# Mutating a nanobody against a HicA family toxin

The target is a type II toxin-antitoxin system HicA family toxin from Methanomicrobiales: MKLPRITGEKVISALKKAGFEVVGIRGSHHYLHHPRRGAIVTVPVHSKKTLAPKTLQAILLQAGISPEEFQALL

The starting binder is a 118-residue nanobody: EVQLVESGGGLVQPGRSLTLSCAASGFTDPGPLMGWYRQAPGKQRELVAAIADDIIVYADSVKGRFTISRDNAKNSIYLQMNSLRPEDTALYYCAALEDTEDDQKQYWGQGTQVTVSS

Predicted structure:
Amino acid sequence: MKLPRITGEKVISALKKAGFEVVGIRGSHHYLHHPRRGAIVTVPVHSKKTLAPKTLQAILLQAGISPEEFQALL
Amino acid sequence: EVQLVESGGGLVQPGRSLTLSCAASGFTDPGPLMGWYRQAPGKQRELVAAIADDIIVYADSVKGRFTISRDNAKNSIYLQMNSLRPEDTALYYCAALEDTEDDQKQYWGQGTQVTVSS
């Protein structure tokens, strides 16, 4: 399944639906943590810029979210 | 080359304490996100605690018992584990996330065993 070209903001919104919480921001990077699932990820947010495909793939791997699960959260 | 070396694991009785250490080297980012994960037999690896500058998080299961800290002069992080329980038995990994604008790399240590048993 091909991952969409979406902004970091939309990725954060989807992760929040999966139970992640924003726990801090460092520069353009938002840190999200799922305390019960046991995952922390960083999501770069740049105005209107979509994430590189490799970056999105890495975020989903670290979050433990499949591409199918992610698509359902958009 | 990035290296993460854990130490401090062992066998302890319930209610006792241990301190884990992780020495890091080879990072180009002066302050990567670092943390401790653990994996018990038959379970998935889970985040225990993480630290990036003043951002500190803990898994709900360890809040109030475990403390993560960082010593920038030694380029090391520590996990103080108090009031240990049998459920804390696991292989504990140091991890670091080095990210750039277009790439993120996760690095892992080899792990140090913590066993909590009577």
């Amino acid at each position: 399944m091909k991952l969409p070209r979406i902004t970091g903001e939309k990725v954060i919104s989807a992760l929040k639906k999966a139970g992640f919480e924003v726990v801090g921001i460092r520069g353009s990077h938002h840190y999200l943590h799922h305390p019960r699932r046991g995952a922390i990820v960083t999501v770069p947010v740049h105005s209107k810029k979509t994430l590189a495909p490799k970056t999105l793939q890495a975020i989903l791997l670290q979050a433990g979210i499949s591409p199918e699960e992610f698509q359902a959260l958009l | 080359e990035v290296q993460l070396v854990e130490s401090g694991g062992g066998l302890v009785q319930p209610g006792r304490s241990l301190t884990l250490s992780c020495a890091a080297s080879g990072f180009t980012d002066p302050g990567p996100l670092m943390g401790w994960y653990r994996q018990a037999p038959g379970k998935q690896r889970e985040l225990v605690a993480a630290i990036a500058d003043d951002i500190i998080v803990y898994a709900d299961s360890v809040k109030g018992r475990f403390t993560i800290s960082r010593d920038n002069a030694k380029n090391s992080i520590y996990l103080q584990m108090n009031s240990l329980r049998p459920e804390d038995t696991a292989l504990y990994y140091c991890a670091a996330l080095e990210d750039t604008e277009d790439d993120q790399k996760q690095y892992w240590g080899q792990g140090t065993q913590v066993t909590v048993s009577s």

The site spans the target's strands, which carry Val23, Arg26, His29, Tyr31, Ile40 and Thr42, and a helical stretch bearing Lys54, Thr55 and Gln62. Below, residues belong to the binder unless marked as the target's, and numbering is sequential along each chain, with no antibody scheme. Each round mutates the parent, the best design so far. All structures and outcomes are model predictions, untested by experiment.

## Round 1

Ala59 lightly brushes target His33 and Pro35, and Asp103 grazes target Thr55. Is predicted binding better after Ala59Gly and Asp103Gly, or not?

Not better; it is about unchanged, and the parent stays. Gly59 has no steady contact and Gly103 still grazes target Thr55, so neither side chain seems to contribute much in this design.

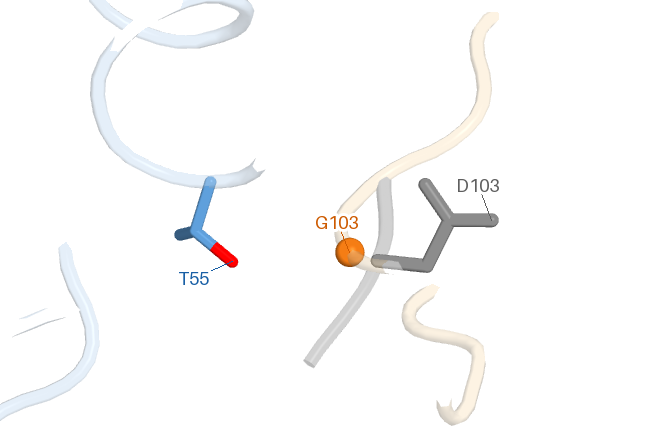
Asp103Gly beside target Thr55, with the old side chain gray, the new one orange and target residues blue. The close-ups each come from a single predicted structure, whose polar contacts are dashed; the text counts only contacts that most of the models share.

## Round 2

Pro30 in CDR1 has no steady contact, while Asp99 in CDR3 rests against target His29 and hydrogen-bonds to target Thr42. Is Pro30Lys with Asp99Val predicted to be affinity-enhancing, affinity-reducing or affinity-neutral?

Affinity-enhancing in the model, and both mutations carry forward. Val99 packs against both target residues, while Lys30 finds no partner. Asp54 gains a salt bridge to target Arg26 and Asp103 a backbone hydrogen bond to target Thr55, though Gly31 loses its bond to that arginine. The new contacts may explain the gain, but neither mutation is isolated.

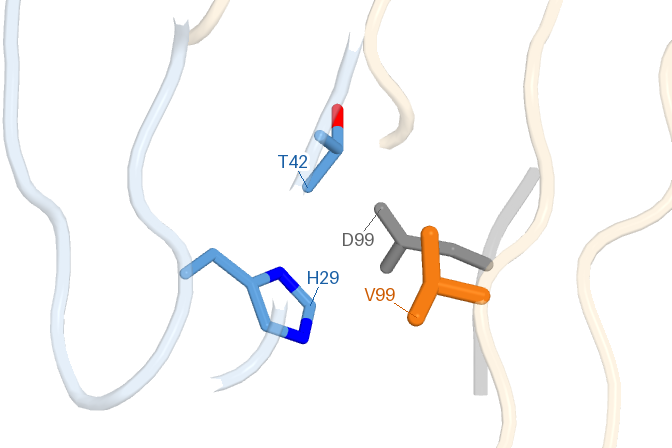
Asp99Val with target His29 and Thr42.

## Round 3

Ala50 in CDR2 lies against target Ile40, and Asp102 makes a backbone hydrogen bond to target Thr55. Weaker or stronger: the modelled binder with Ala50Leu and Asp102Arg?

Weaker, as computed, so the parent stays. Leu50 still meets target Ile40, and Arg102 only skims the helix. The pose shifts, and framework Leu47 loses its backbone bond to target Gly38 and its contact with target Ile40. Leucine may crowd a space suited to alanine.

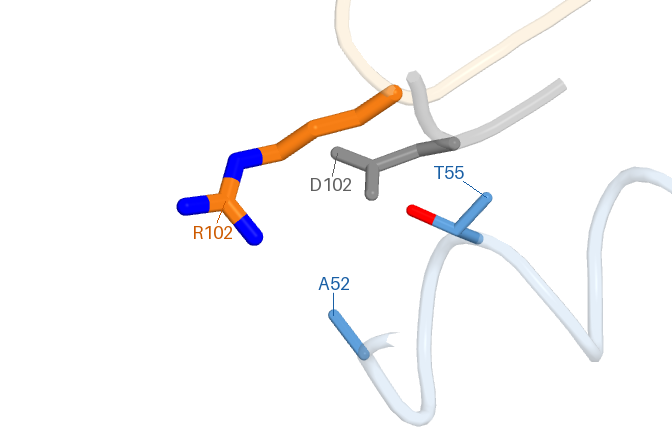
Asp102Arg near target Ala52 and Thr55, with the old binder laid onto the new pose.

## Round 4

Asp102 reaches target Thr55 through a backbone hydrogen bond. Does Asp102Pro alone improve predicted binding, or not?

It does not; the result is about level, and the parent stays. Pro102 keeps that bond while contacts elsewhere reshuffle, suggesting that the carboxylate is dispensable.

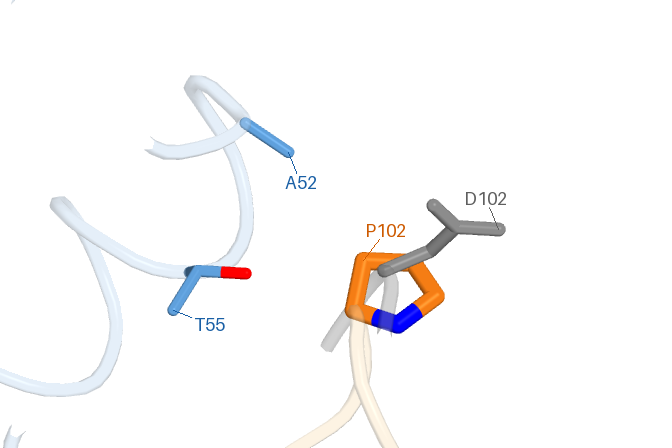
Asp102Pro with target Ala52 and Thr55.

## Round 5

In CDR3, Val99 packs against target His29 and Thr42, Glu101 forms a salt bridge with target Lys49, and Gln106 grazes target Gln62. How would you categorise the predicted effect of Val99Asp, Glu101Pro and Gln106Arg?

It is computed to be affinity-enhancing, giving a new parent. Asp99 hydrogen-bonds to target His29, and Pro101 brushes target Ala52. Arg106 lies against target Gln62, and both it and Tyr37 hydrogen-bond to that residue. Proline may steady the loop while arginine adds reach, but their shares cannot be separated.

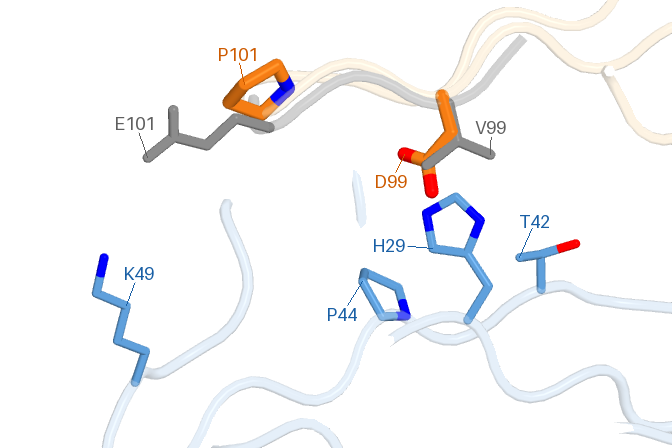
Val99Asp and Glu101Pro with target His29, Thr42, Pro44 and Lys49.

## Round 6

Pro101 brushes target Ala52, while Gln104 hydrogen-bonds to the backbone of target Thr42 and leans on target Thr55. Is the binder with Pro101Thr and Gln104Arg expected to be weaker or stronger?

Far weaker in the prediction, so both are dropped. Thr101 has no steady contact. Arg104 keeps the backbone bond and adds hydrogen bonds to target Thr42 and Gln62, but Tyr37 loses its bond to the latter. Accommodating a bulky charge, or losing proline's stiffness, may cost more than the new bonds return.

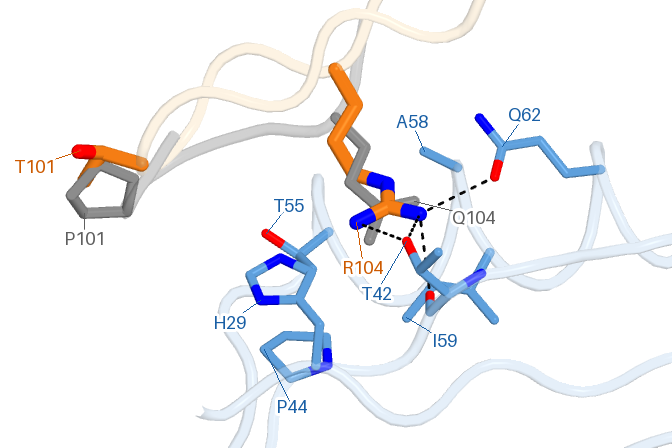
Gln104Arg and Pro101Thr among target residues including Thr42, Thr55 and Gln62.

## Round 7

Pro32 in CDR1 makes no lasting contact with the target. Is predicted binding better after Pro32Gly, or not?

Better, yes, by the model, and this becomes the parent. Gly32 only grazes target Arg26, but Asp29 gains a salt bridge to it. Glycine's backbone freedom probably lets the loop bring the charges together.

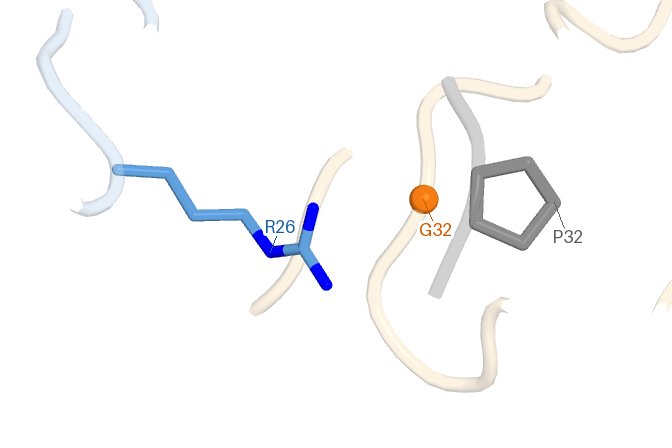
Pro32Gly beside target Arg26.

## Round 8

Ile55 in CDR2 nestles against target Val23, Gly24, Ile25 and Tyr31, while Asp102 skims target Ala52, Lys54 and Thr55. Do Ile55Tyr and Asp102His enhance predicted affinity, reduce it or leave it alone?

They sharply reduce it in the model, and the parent stays. Tyr55 retains only target Val23 and Gly24, and Leu33 loses target Tyr31. His102 makes a backbone bond to target Thr55, but Asp103 loses its hold on the helix. A flat ring may fit the strand surface less well than branched isoleucine.

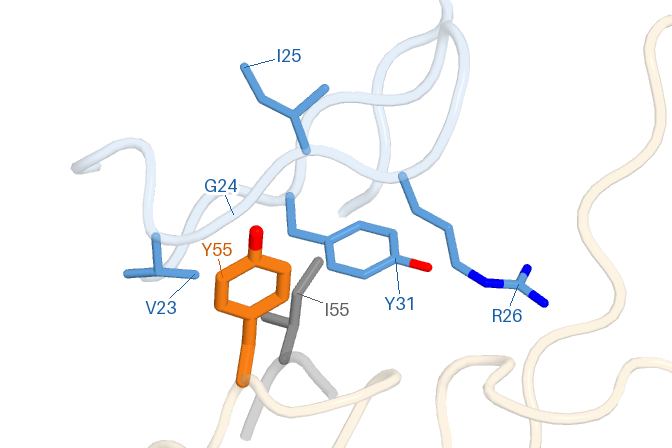
Ile55Tyr with target Val23, Gly24, Ile25, Arg26 and Tyr31.

## Round 9

Gly32 grazes target Arg26, Pro101 brushes target Ala52 and Thr55, and Arg106 packs and hydrogen-bonds with target Gln62. Weaker or stronger: the modelled binder with Gly32Pro, Pro101Glu and Arg106Leu?

Predicted weaker, so none is kept. Glu101 gains a backbone bond to target His46, but Leu106 can only pack against target Gln62. Asp29 loses its salt bridge, consistent with Pro32 again restricting CDR1.

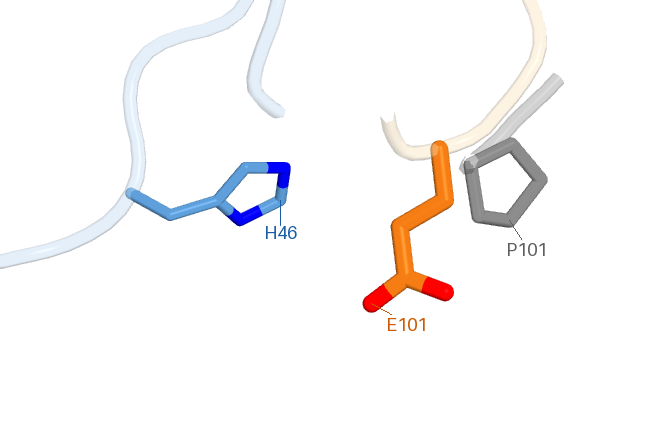
Pro101Glu near target His46, with the old binder laid onto the new pose.

## Round 10

Gly31 makes a backbone hydrogen bond to target Arg26, which Gly32 lightly touches. Is computed binding better after Gly31Trp and Gly32Ala, or not?

Not. It is predicted to be far worse, and the parent stays. Trp31 merely grazes the arginine. Ala32 gains backbone bonds to target Arg26 and Tyr31, yet the Asp29 salt bridge disappears. Replacing both glycines may reshape the loop unfavorably.

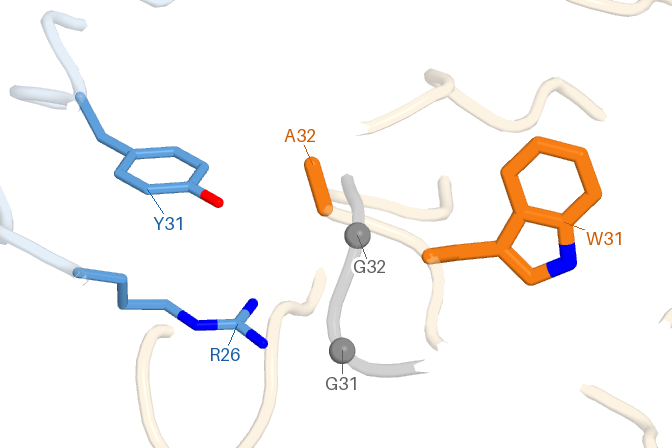
Gly32Ala and Gly31Trp with target Arg26 and Tyr31.

## Round 11

Asp29 forms a salt bridge with target Arg26. Is Asp29Trp predicted to be affinity-enhancing, affinity-reducing or affinity-neutral?

Affinity-reducing, as modelled, and it is dropped. Trp29 finds no steady partner, and Gly31, Ala50 and Ala52 lose contacts, although Gln104 packs more broadly against the helix. This lone mutation supports a real contribution from the salt bridge in the model.

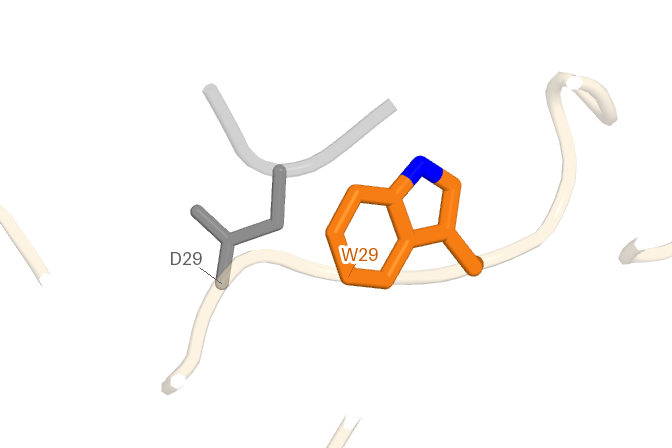
Asp29Trp, with the old binder laid onto the new pose and no target residue close enough to draw.

## Round 12

Gly31 bonds through the backbone to target Arg26, Ala50 meets target Ile40, and Arg106 engages target Gln62. Weaker or stronger: the modelled binder with Gly31His, Ala50Lys and Arg106Lys?

Far weaker by prediction, so the parent stays. The variant cannot be placed reliably on the target, so contacts offer no explanation. A lysine charge against hydrophobic target Ile40 is one plausible problem.

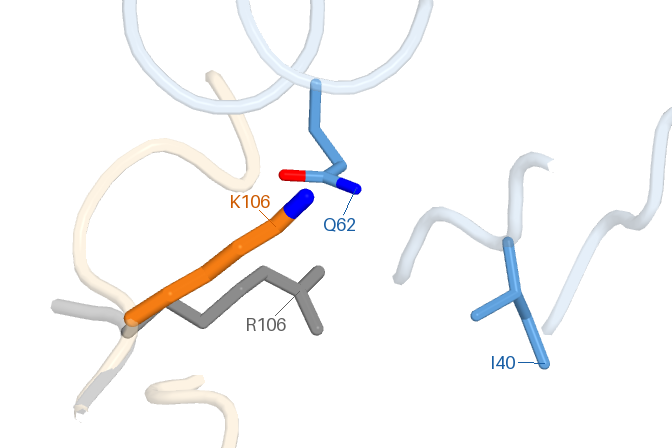
Arg106Lys with target Ile40 and Gln62, the variant laid onto the parent's pose.

## Round 13

Asp29 pairs with target Arg26, Thr100 grazes target Thr55, and Pro101 brushes target Ala52 and Thr55. Is predicted binding better after Asp29Thr, Thr100Asn and Pro101Glu, or not?

No, it is computed to be worse, and none is kept. Thr29 has no steady contact, while Asn100 and Glu101 touch the target only lightly. The missing salt bridge is a likely contributor, as in round 11.

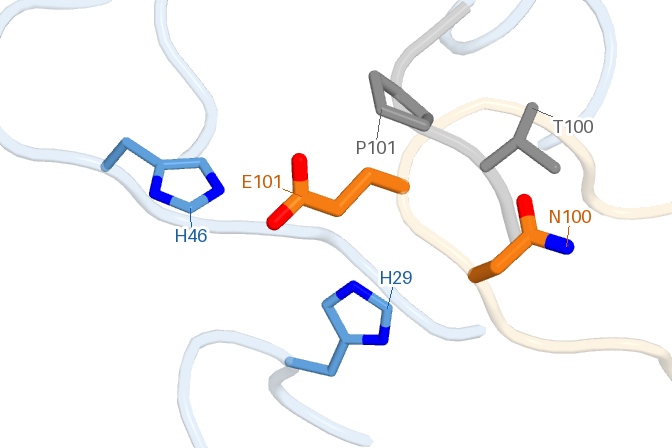
Pro101Glu and Thr100Asn with target His29 and His46.

## Round 14

Asp99 packs and hydrogen-bonds with target His29, and Asp102 skims target Ala52, Lys54 and Thr55. How would you categorise the predicted effect of Asp99Gly and Asp102Gly?

Strongly affinity-reducing in the model, so the parent stays. Gly99 loses steady contact. Gly102 makes a backbone bond to target Thr55, but Asp103 lets go of target Lys54 and Thr55. The glycines probably uncover the histidine and slacken CDR3.

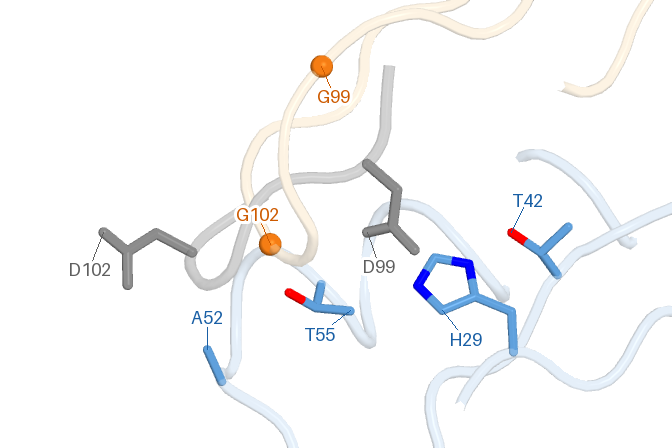
Asp102Gly and Asp99Gly with target His29, Thr42, Ala52 and Thr55.

## Round 15

Ile55 covers target Val23, Gly24, Ile25 and Tyr31, while Asp103 rests on target Lys54 and makes a backbone bond to target Thr55. Is the binder with Ile55Trp and Asp103Glu expected to be weaker or stronger?

Much weaker, as computed, and both are dropped. Trp55 trades target Ile25 for Ile40, the binder's Ala50 and Ala52 lose their packing, and Glu103 has no steady contact. The large ring may displace its neighbors, though the lost helix contacts could matter too.

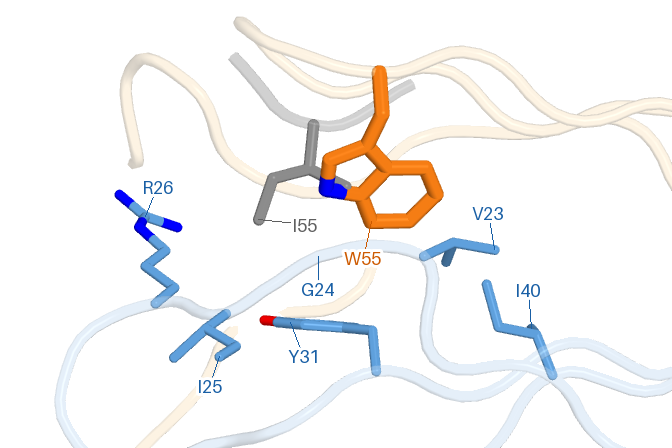
Ile55Trp among target residues including Val23, Ile25, Tyr31 and Ile40.

## Round 16

Asp53 in CDR2 packs against target Arg26 in a salt bridge, and Asp99 packs and hydrogen-bonds with target His29. Is predicted binding better after Asp53Gly and Asp99Val, or not?

Better, yes, in the model, and both carry forward. Gly53 only grazes the arginine, and Val99 packs against the histidine without a hydrogen bond. The contacts do not explain the gain. Perhaps stripping water from these carboxylates costs more than their bonds repay, especially with Asp29 already pairing with target Arg26.

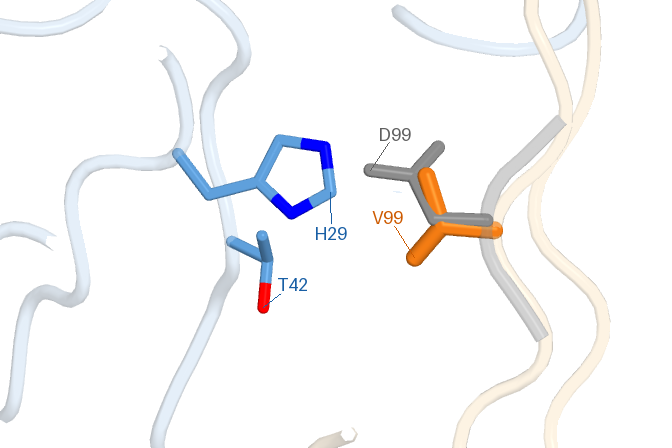
Asp99Val beside target His29 and Thr42.

## Round 17

Gly53 grazes target Arg26, Asp102 skims target Ala52, Lys54 and Thr55, and Arg106 lies against target Gln62. Are Gly53Ala, Asp102Glu and Arg106Gln together predicted to be affinity-enhancing, affinity-reducing or affinity-neutral?

Roughly affinity-neutral, as modelled, so the parent stays. Ala53 packs against target Arg26 and Glu102 makes a backbone bond to target Thr55, while Gln106 loses contact. The gains and the loss may cancel.

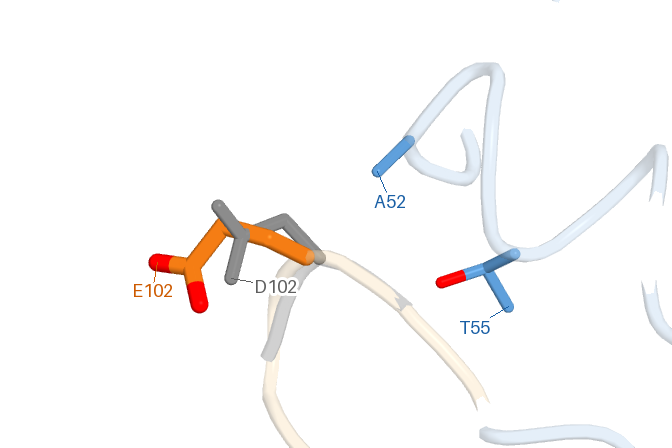
Asp102Glu with target Ala52 and Thr55.

## Round 18

Gly31 has a backbone bond to target Arg26, and Leu97 brushes target Thr42 and Gln62. Weaker or stronger: the modelled binder with Gly31Gln and Leu97Thr?

Neither; predicted binding is about the same, and the parent stays. Gln31 packs and hydrogen-bonds with target Arg26, and Thr97 grazes target Thr42. Position 31 apparently tolerates a flexible polar side chain that keeps the arginine engaged.

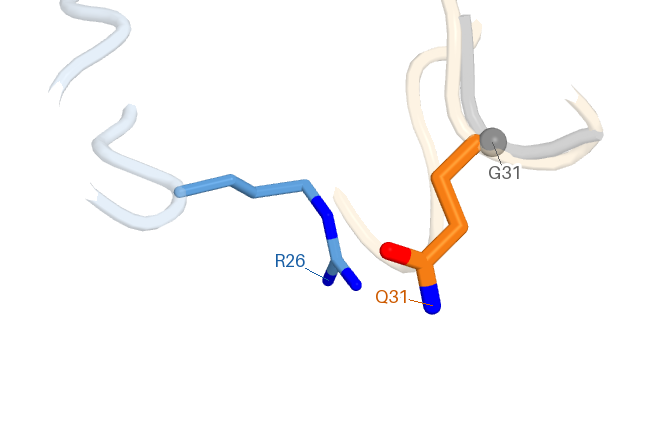
Gly31Gln beside target Arg26.

## Round 19

The binder's Ala52 sits against target Tyr31, Pro101 brushes target Ala52 and Thr55, and Arg106 meets target Gln62. Is predicted binding better after Ala52Pro, Pro101Glu and Arg106Met, or not?

Not. The prediction is worse, and none is kept. Pro52 retains target Tyr31, but Leu33 loses it and Ile55 loses target Ile25. Glu101 and Met106 make only glancing contacts. Proline may distort CDR2, though the CDR3 mutations could share the blame.

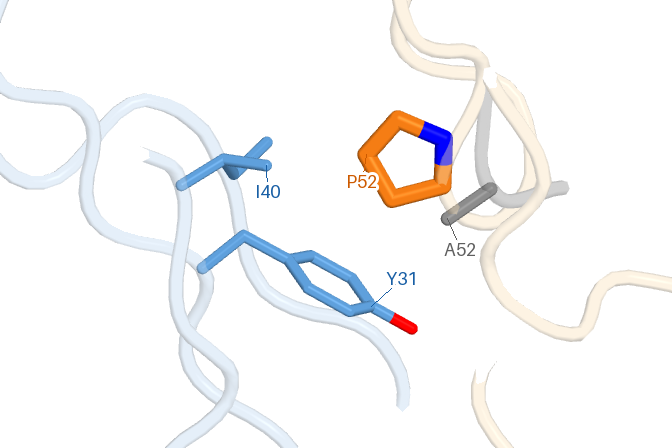
Ala52Pro with target Tyr31 and Ile40.

## The final design

The best design comes from round 16 and is predicted to bind far better than the start. It carries Pro30Lys, Pro32Gly, Asp53Gly, Asp99Val, Glu101Pro and Gln106Arg.

Its sequence is: EVQLVESGGGLVQPGRSLTLSCAASGFTDKGGLMGWYRQAPGKQRELVAAIAGDIIVYADSVKGRFTISRDNAKNSIYLQMNSLRPEDTALYYCAALEVTPDDQKRYWGQGTQVTVSS

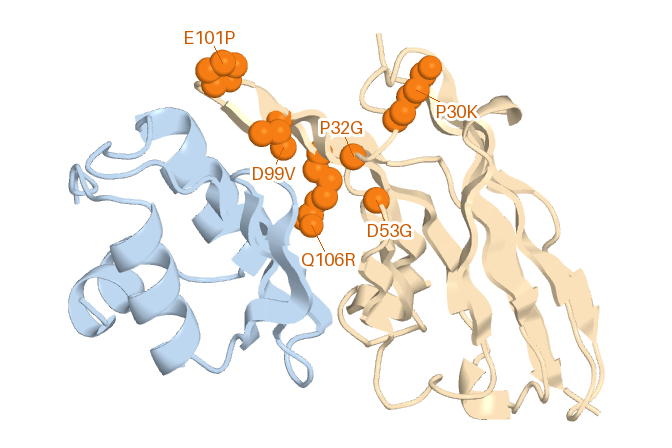
The final complex, with the target pale blue, the binder pale orange and side chains that differ from the start as orange spheres.

## What this target wants from a binder

The predictions favor compact hydrophobic side chains over the target's strands. Leu33, Leu47, Ala50, Ala52, Ile55 and Val57 cover the patch around target Val23, Tyr31 and Ile40, and Leu47 adds a backbone bond to target Gly38. Variants with aromatics at 55 or larger residues at 50 fare worse, though always alongside other mutations.

Near target Arg26, the predictions favor acidic Asp29 and flexible Gly32, each supported by a single mutation. Position 31 accepts glycine or glutamine, whereas variants with rings there do badly. An additional acid at 53 appears unnecessary.

In CDR3, the favored designs keep valine or aspartate at 99 against target His29, Asp103 at target Lys54 and Thr55, Gln104 at the backbone of target Thr42, and Arg106 at target Gln62. They also keep Pro101, since every variant replacing it falls behind, although none tests it alone. Position 102 tolerates proline or glutamate. With the same caution about combined mutations, the predictions argue against arginine at 104 and paired glycines at 99 and 102.